# Fitting a minibinder to the lysine N-acyltransferase MbtK

We began with a 66-residue minibinder that lay with its second helix across a helix and a loop of its target, the lysine N-acyltransferase MbtK from an unclassified Streptomyces.

The target sequence: MRTMTAGIGALTLRPLDPLTDAELVHGWLTHPRATGPERALRLVDVERACMRTAADPHRAAFLGLHDGVPAFLVETSVTAHREAPGGHPAEPGDLGLRFTLAPDAPAGRGFAGAALTATLAHLFADPAVRRIVAAPRPGDPAGPALHAALGFVPASGRAGEGAPPRLCTRERFEEAVFA

The starting design: DRYEALRAIMERAIEAHRALVARPGSPDRELTLERLELLLEMFDYFYERGDPRADAAFRHFPDVLR

This is the structural model for those sequences.
Amino acid sequence: MRTMTAGIGALTLRPLDPLTDAELVHGWLTHPRATGPERALRLVDVERACMRTAADPHRAAFLGLHDGVPAFLVETSVTAHREAPGGHPAEPGDLGLRFTLAPDAPAGRGFAGAALTATLAHLFADPAVRRIVAAPRPGDPAGPALHAALGFVPASGRAGEGAPPRLCTRERFEEAVFA
Amino acid sequence: DRYEALRAIMERAIEAHRALVARPGSPDRELTLERLELLLEMFDYFYERGDPRADAAFRHFPDVLR
């Protein structure tokens, strides 16, 4: 368990339980202020996705807790087993990351920064994880500035059609935290 | 034996609900059927692995029926 105490409160992660957490996640994705295609998801669609993640040895999901209350969702995938055409070259030790805040999470970049920091610290605790890959996503609560502050850099440095994924090595993350 | 007994209870509930879905006018019944079938799939998955969430999946059936 990893705890952040810099005025934000305690942040911890636990594995998502596909049986009991799907209703909560569904509520987040279909929240009245949500505007993406996920707003149309049925509860059973979320339940099935959570079960498929639990059954897949190359995927994981964690619920982020703020003082014991669910506040963010972390989804990971081993990118070496993903289809690569049009993407950056995958390397051993790459772990894809999708980071989602609850709609009622504390506003502002402070909470998102603390949550993402706790997430990276948790993921890098596994020595097999060498580099975090964050694909660009509309409405990503961790914008480019927050990513850069935590050691992410754009893959290949190109800004062509579509934004490139951002990459963060363990070493870059550690340097950013101790800066 | 315990597996067979619990599974049979869930299957009977699913079959009863399929009969309700065959009646016109309720997309909620179709959704409920999909959720019950998923719970049975979860029950089988967890039971095969000795995971106590198998029992939790069985106990969750009444919540889906509501």
């Amino acid at each position: 368990m990893r705890t952040m105490t810099a005025g934000i409160g305690a942040l911890t992660l636990r594995p998502l339980d596909p049986l009991t957490d799907a209703e909560l996640v569904h509520g987040w994705l279909t929240h009245p202020r949500a505007t993406g295609p996920e707003r149309a998801l049925r509860l059973v669609d979320v339940e099935r996705a959570c079960m498929r993640t639990a059954a897949d040895p190359h995927r994981a999901a964690f619920l982020g807790l703020h003082d014991g209350v669910p506040a963010f969702l972390v989804e990971t995938s081993v990118t070496a087993h993903r289809e690569a055409p049009g993407g950056h070259p995958a390397e051993p030790g790459d772990l894809g990351l999708r980071f989602t805040l609850a709609p009622d999470a504390p506003a502002g970049r402070g909470f998102a920064g603390a949550a993402l920091t706790a997430t990276l610290a948790h993921l890098f605790a596994d020595p097999a994880v060498r580099r975090i890959v964050a694909a660009p996503r509309p409405g990503d609560p961790a914008g480019p500035a927050l990513h850069a502050a935590l050691g992410f850099v754009p893959a290949s440095g190109r800004a062509g059609e579509g934004a490139p994924p951002r990459l963060c090595t363990r070493e870059r993350f550690e340097e950013a935290v101790f800066a | 034996d315990r597996y067979e007994a619990l599974r049979a209870i869930m299957e009977r509930a699913i079959e009863a609900h399929r009969a309700l879905v065959a009646r016109p006018g309720s997309p909620d019944r179709e959704l409920t059927l999909e959720r019950l079938e998923l719970l049975l799939e979860m029950f089988d998955y967890f039971y095969e692995r000795g995971d106590p969430r198998a029992d939790a999946a069985f106990r969750h059936f009444p919540d889906v029926l509501r």

Along binder helix 2, L31, E34 and R35 gathered around target V44. E34 formed salt bridges with target R42 and R48, and R35 formed one with target E47. Farther along, L38 rested against target E47 and R48, M42 against target P18, L19 and M51, and Y45 against target M51 and A55. From helix 3, R53 paired with target D17.

Every structure and every effect on binding here was a computed prediction, not a measurement.

## The middle of helix 2 and the target loop

Round one was L38->R, and the predicted call was worse. The binder's leucine had leaned on target E47 and R48; with arginine, the binder could not be placed reliably. A positive charge so near target R48 may have been unwelcome.

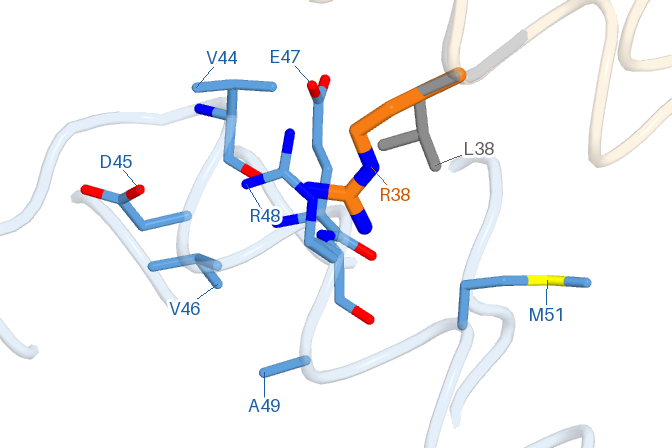
L38->R laid onto the earlier pose near target E47 and R48, with the old side chain gray, the new one orange and target residues blue. The close-ups each come from a single predicted structure, whose polar contacts are dashed; the description keeps to bonds found in a majority of the models.

In round two the change was M42->Y, and the predicted hold on the target was far tighter. Tyrosine met the same target P18, L19 and M51 as methionine, so perhaps its ring fitted that nonpolar patch better. Binder H60 also gained a hydrogen bond to the backbone of target L19, and binder R35 settled against target E47, although binder Y45 left target M51. This became the working design.

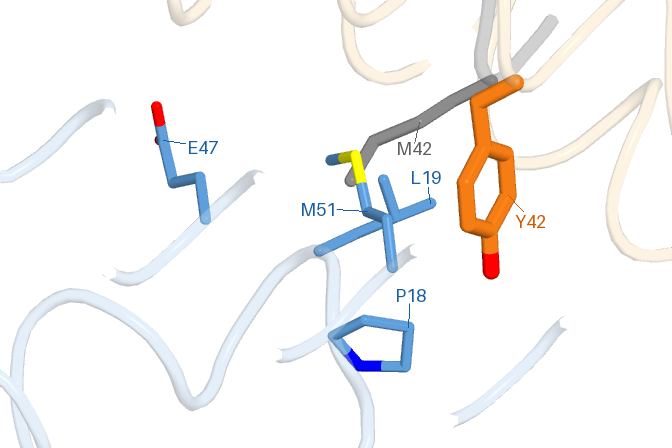
M42->Y beside target P18, L19 and M51.

Next we introduced H60->K, and what we got was a decline in predicted binding. Histidine had lain against target L19 and bonded to its backbone, whereas lysine only grazed it. Binder Y42, Y45 and F46 found new contacts, but these apparently did not compensate.

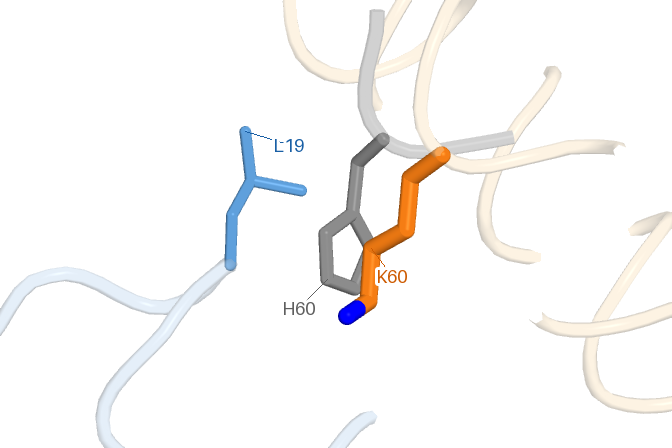
H60->K beside target L19.

Y42->Q, applied to the working design, yielded a binder predicted to be far looser. The ring had covered target P18, L19 and M51, and without it no dependable arrangement emerged. A polar amide was probably a poor partner for that greasy surface.

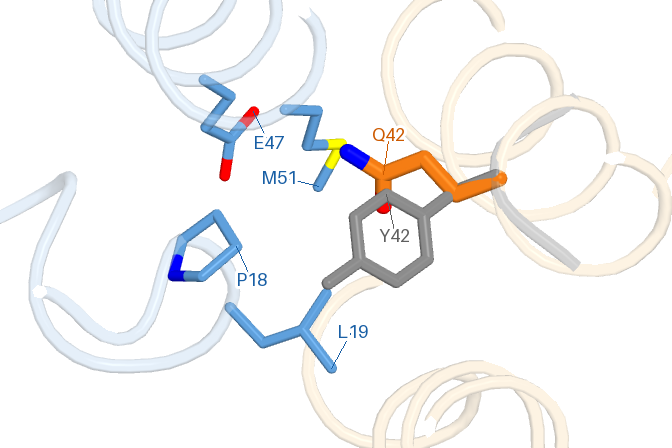
Y42->Q laid onto the earlier pose near target P18, L19 and M51.

The Y42->Q/F46->W variant was expected to bind worse. Glutamine kept only target M51 of tyrosine's partners, while tryptophan met target A54 and A55 as phenylalanine had. Binder L38 also lost target M51, and binder H60 stopped resting against target L19. The decline was milder than with Y42->Q alone, suggesting that tryptophan offset some of the damage.

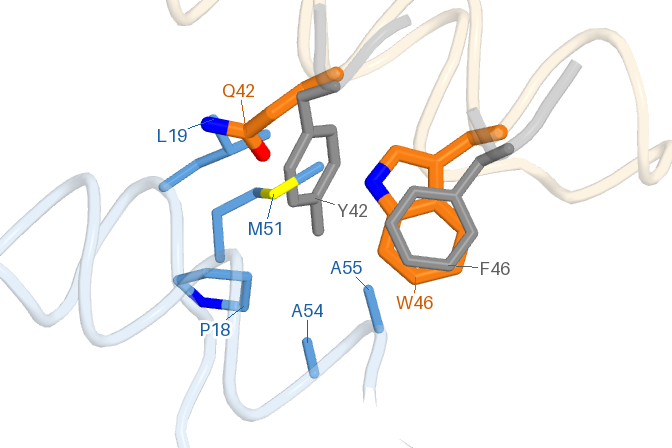
Y42->Q/F46->W with target P18, L19, M51, A54 and A55.

## Along the target helix

For Y45->W, the computed verdict was that binding worsened greatly. The binder's tyrosine had touched target A55 and hydrogen-bonded to its backbone; the variant had no trustworthy placement. The bulkier ring may not have fitted there.

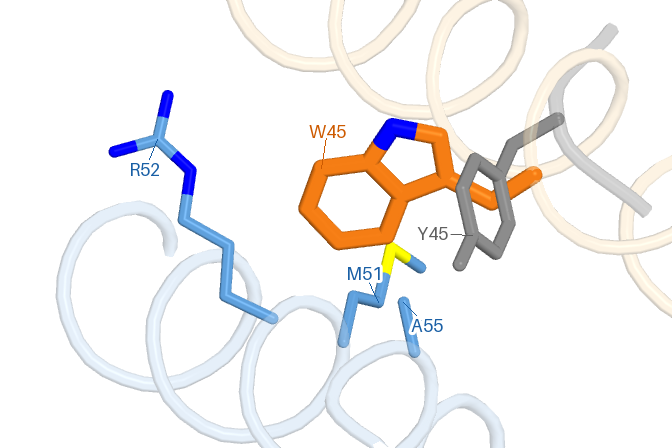
Y45->W near target M51, R52 and A55.

Round seven was E34->D, and the predicted call was far worse. Glutamate had bridged target R42 and R48 while lying against V44; with aspartate, the binder's position became uncertain. The charge was unchanged, so the likely problem was reach, aspartate being one carbon shorter.

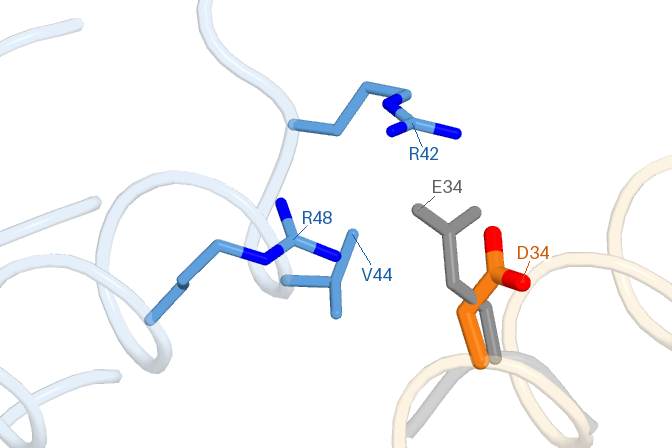
E34->D with target R42, V44 and R48.

The change in round eight was R35->M/Y45->F, and the modelled hold was far looser. The pair removed both the charge that paired with target E47 and the hydroxyl available to the backbone of target A55, and no convincing complex formed. Either loss could have been responsible.

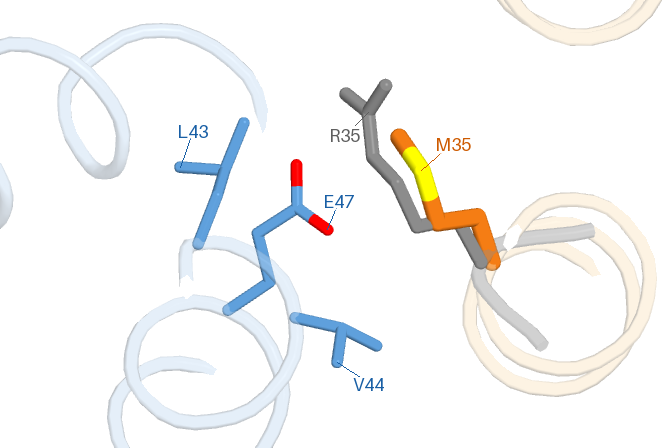
R35->M near target L43, V44 and E47.

We introduced L31->E/Y45->R and got an improvement in predicted binding. Leucine had simply touched target V44. Glutamate kept that contact and added hydrogen bonds to the backbone of target L43 and V44, plausibly because a carboxylate suits exposed amides at the start of a helix. Arginine gave up tyrosine's hydrogen bond and scarcely reached target A55. Meanwhile binder R35 gained target L43, and binder Y42 lost target P18. Neither substitution was tested alone, and both joined Y42 in the working design.

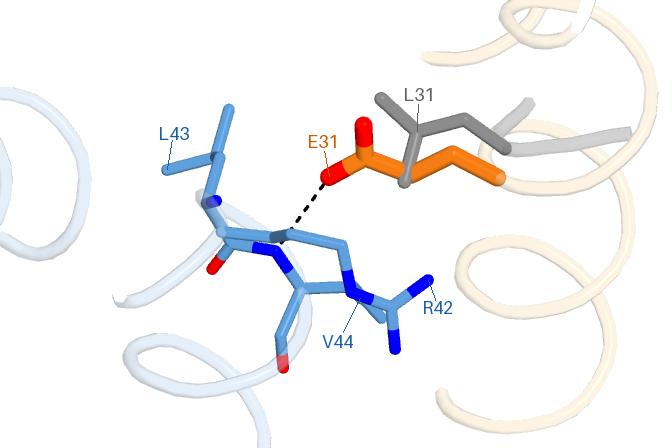
L31->E with target R42, L43 and V44.

## Around target L19 and M51

F46->W, applied to this binder, yielded tighter predicted binding. Phenylalanine had made no consistent target contact in this design, but tryptophan lay against target P18 and L19. Its larger ring probably reached nonpolar surface that the smaller one missed. W46 was carried forward.

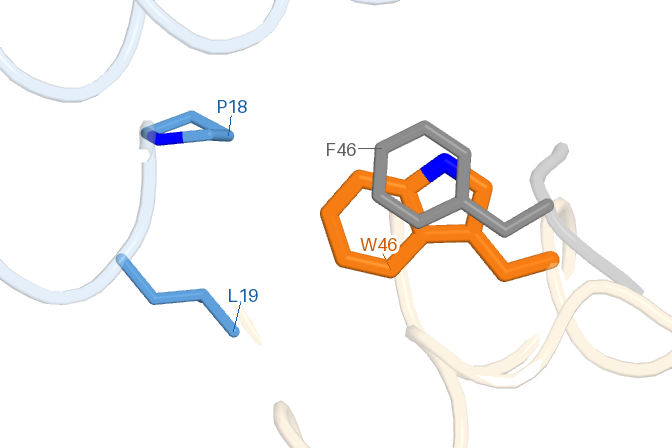
F46->W beside target P18 and L19.

The Y42->Q/H60->K variant was predicted to bind worse. Glutamine still met target M51, and lysine kept the hydrogen bond to the backbone of target L19 but did not nestle against that residue as histidine had. Binder R45 gained contact with target A55. Reduced nonpolar burial may explain the decline, though the two effects could not be separated.

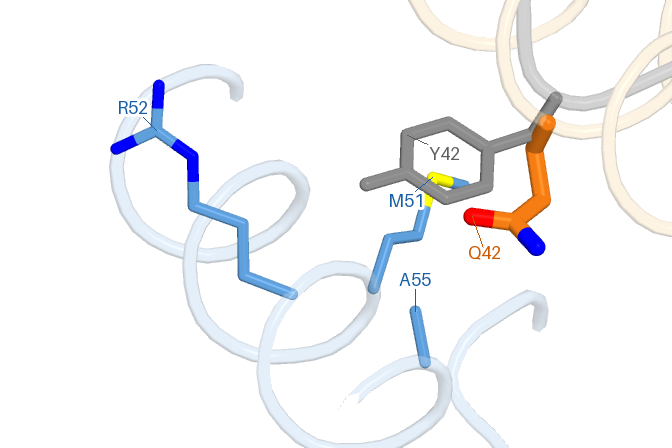
Y42->Q near target M51, R52 and A55.

For Y42->W/H60->N, the computed verdict was that binding worsened. Tryptophan extended tyrosine's contact with target M51 to R52 and A55, while asparagine lost histidine's backbone bond and only brushed target L19. That loss may have outweighed the broader contact, or tryptophan may itself have fitted poorly.

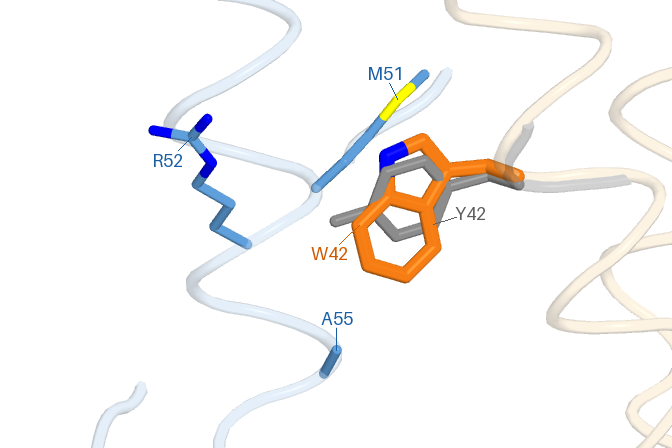
Y42->W near target M51, R52 and A55.

Round thirteen was A56->R/H60->K, and the predicted call was better. Alanine had hardly reached target L19; arginine lay along it and formed a salt bridge with target D17. Lysine this time preserved both histidine's backbone bond and its snug contact with L19. Binder R53 also met L19, and binder R35 gained a salt bridge to target E23. Since H60->K alone had been unfavorable earlier, arginine was a tempting explanation, but the background differed and no variant isolated it. Both substitutions entered the working design.

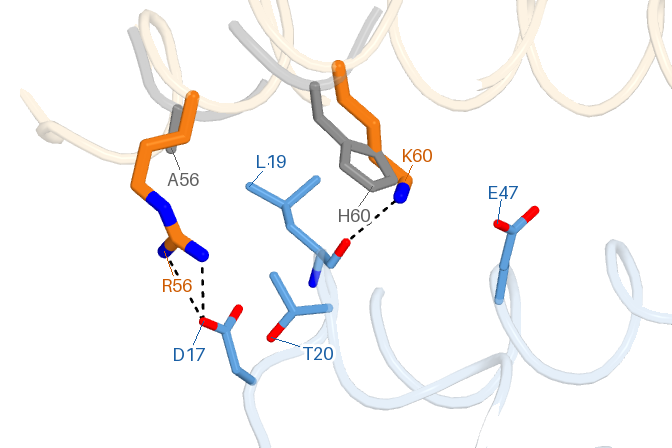
A56->R/H60->K with target D17, L19 and T20.

## The polar contacts around target V44 and the loop

The next change was E31->D/K60->Q, and the predicted hold was looser. Glutamine retained lysine's contacts with target L19. Aspartate gained a salt bridge to target R42 but surrendered glutamate's backbone bonds to target L43 and V44, along with its close fit against V44. Binder R35 also lost target E23. The contacts pointed toward the shortened acid as the cause, without proving it.

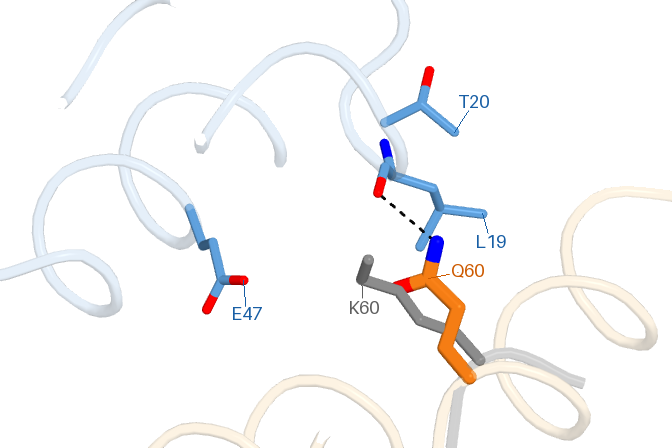
K60->Q near target L19, T20 and E47.

We introduced R35->L and got a steep decline in predicted binding. Arginine had bridged target E23 and E47 while lying against L43 and V44; the leucine variant found no reliable seat. Leucine offered nonpolar surface, but presumably could not replace the charge pairing.

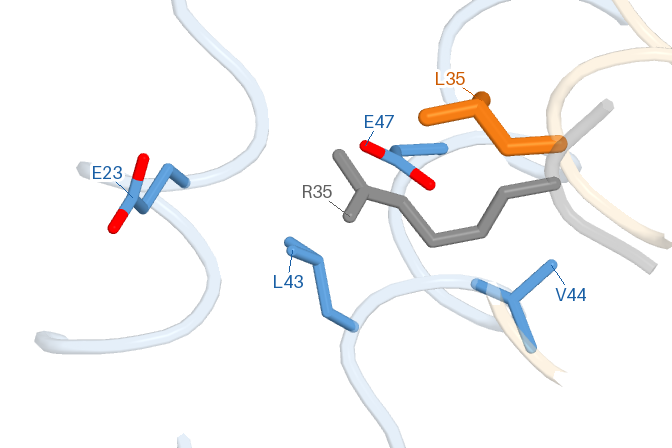
R35->L with target E23, L43, V44 and E47.

E34->R/R35->Y, applied to the working design, yielded a binder computed to be far looser. The original pair had matched target R42 and R48 with an acid, and target E23 and E47 with a base. The variant could not be positioned with any certainty, probably because it reversed one charge and removed the other.

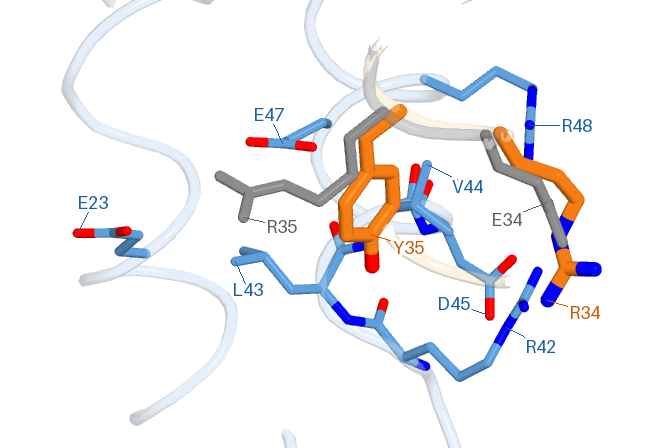
E34->R/R35->Y laid onto the earlier pose near target E23, R42, E47 and R48.

## The whole interface

The best design came from round thirteen and carried L31->E/M42->Y/Y45->R/F46->W/A56->R/H60->K. Its interface was modelled with confidence, and it was predicted to bind far better than the start.

Its sequence: DRYEALRAIMERAIEAHRALVARPGSPDREETLERLELLLEYFDRWYERGDPRADRAFRKFPDVLR

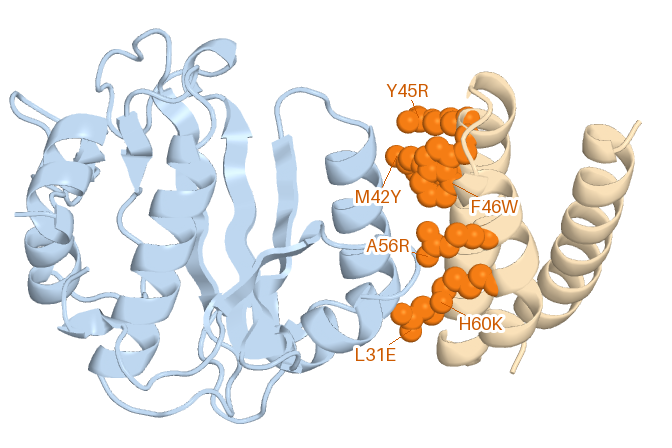
The whole final complex, with the target pale blue, the binder pale orange and side chains that differ from the start as orange spheres.

So what did this target want? Around target V44, the predictions favored long, charged binder side chains: glutamate at 31 for the backbone of target L43 and V44, glutamate at 34 for target R42 and R48, and arginine at 35 for target E23 and E47.

Farther along, they favored leucine at 38 and tyrosine at 42 against target M51, and tryptophan at 46 over target P18 and L19. From helix 3, they favored surrounding target L19 with binder R53, an arginine at 56 that also reached target D17, and a residue at 60 that both lay against L19 and bonded to its backbone.

The predictions argued against shortening the acid at 34, removing the charge at 35, or placing arginine at 38, glutamine at 42 or tryptophan at 45. Aspartate at 31 and arginine at 34 also looked worth avoiding, though each was tried only alongside another substitution.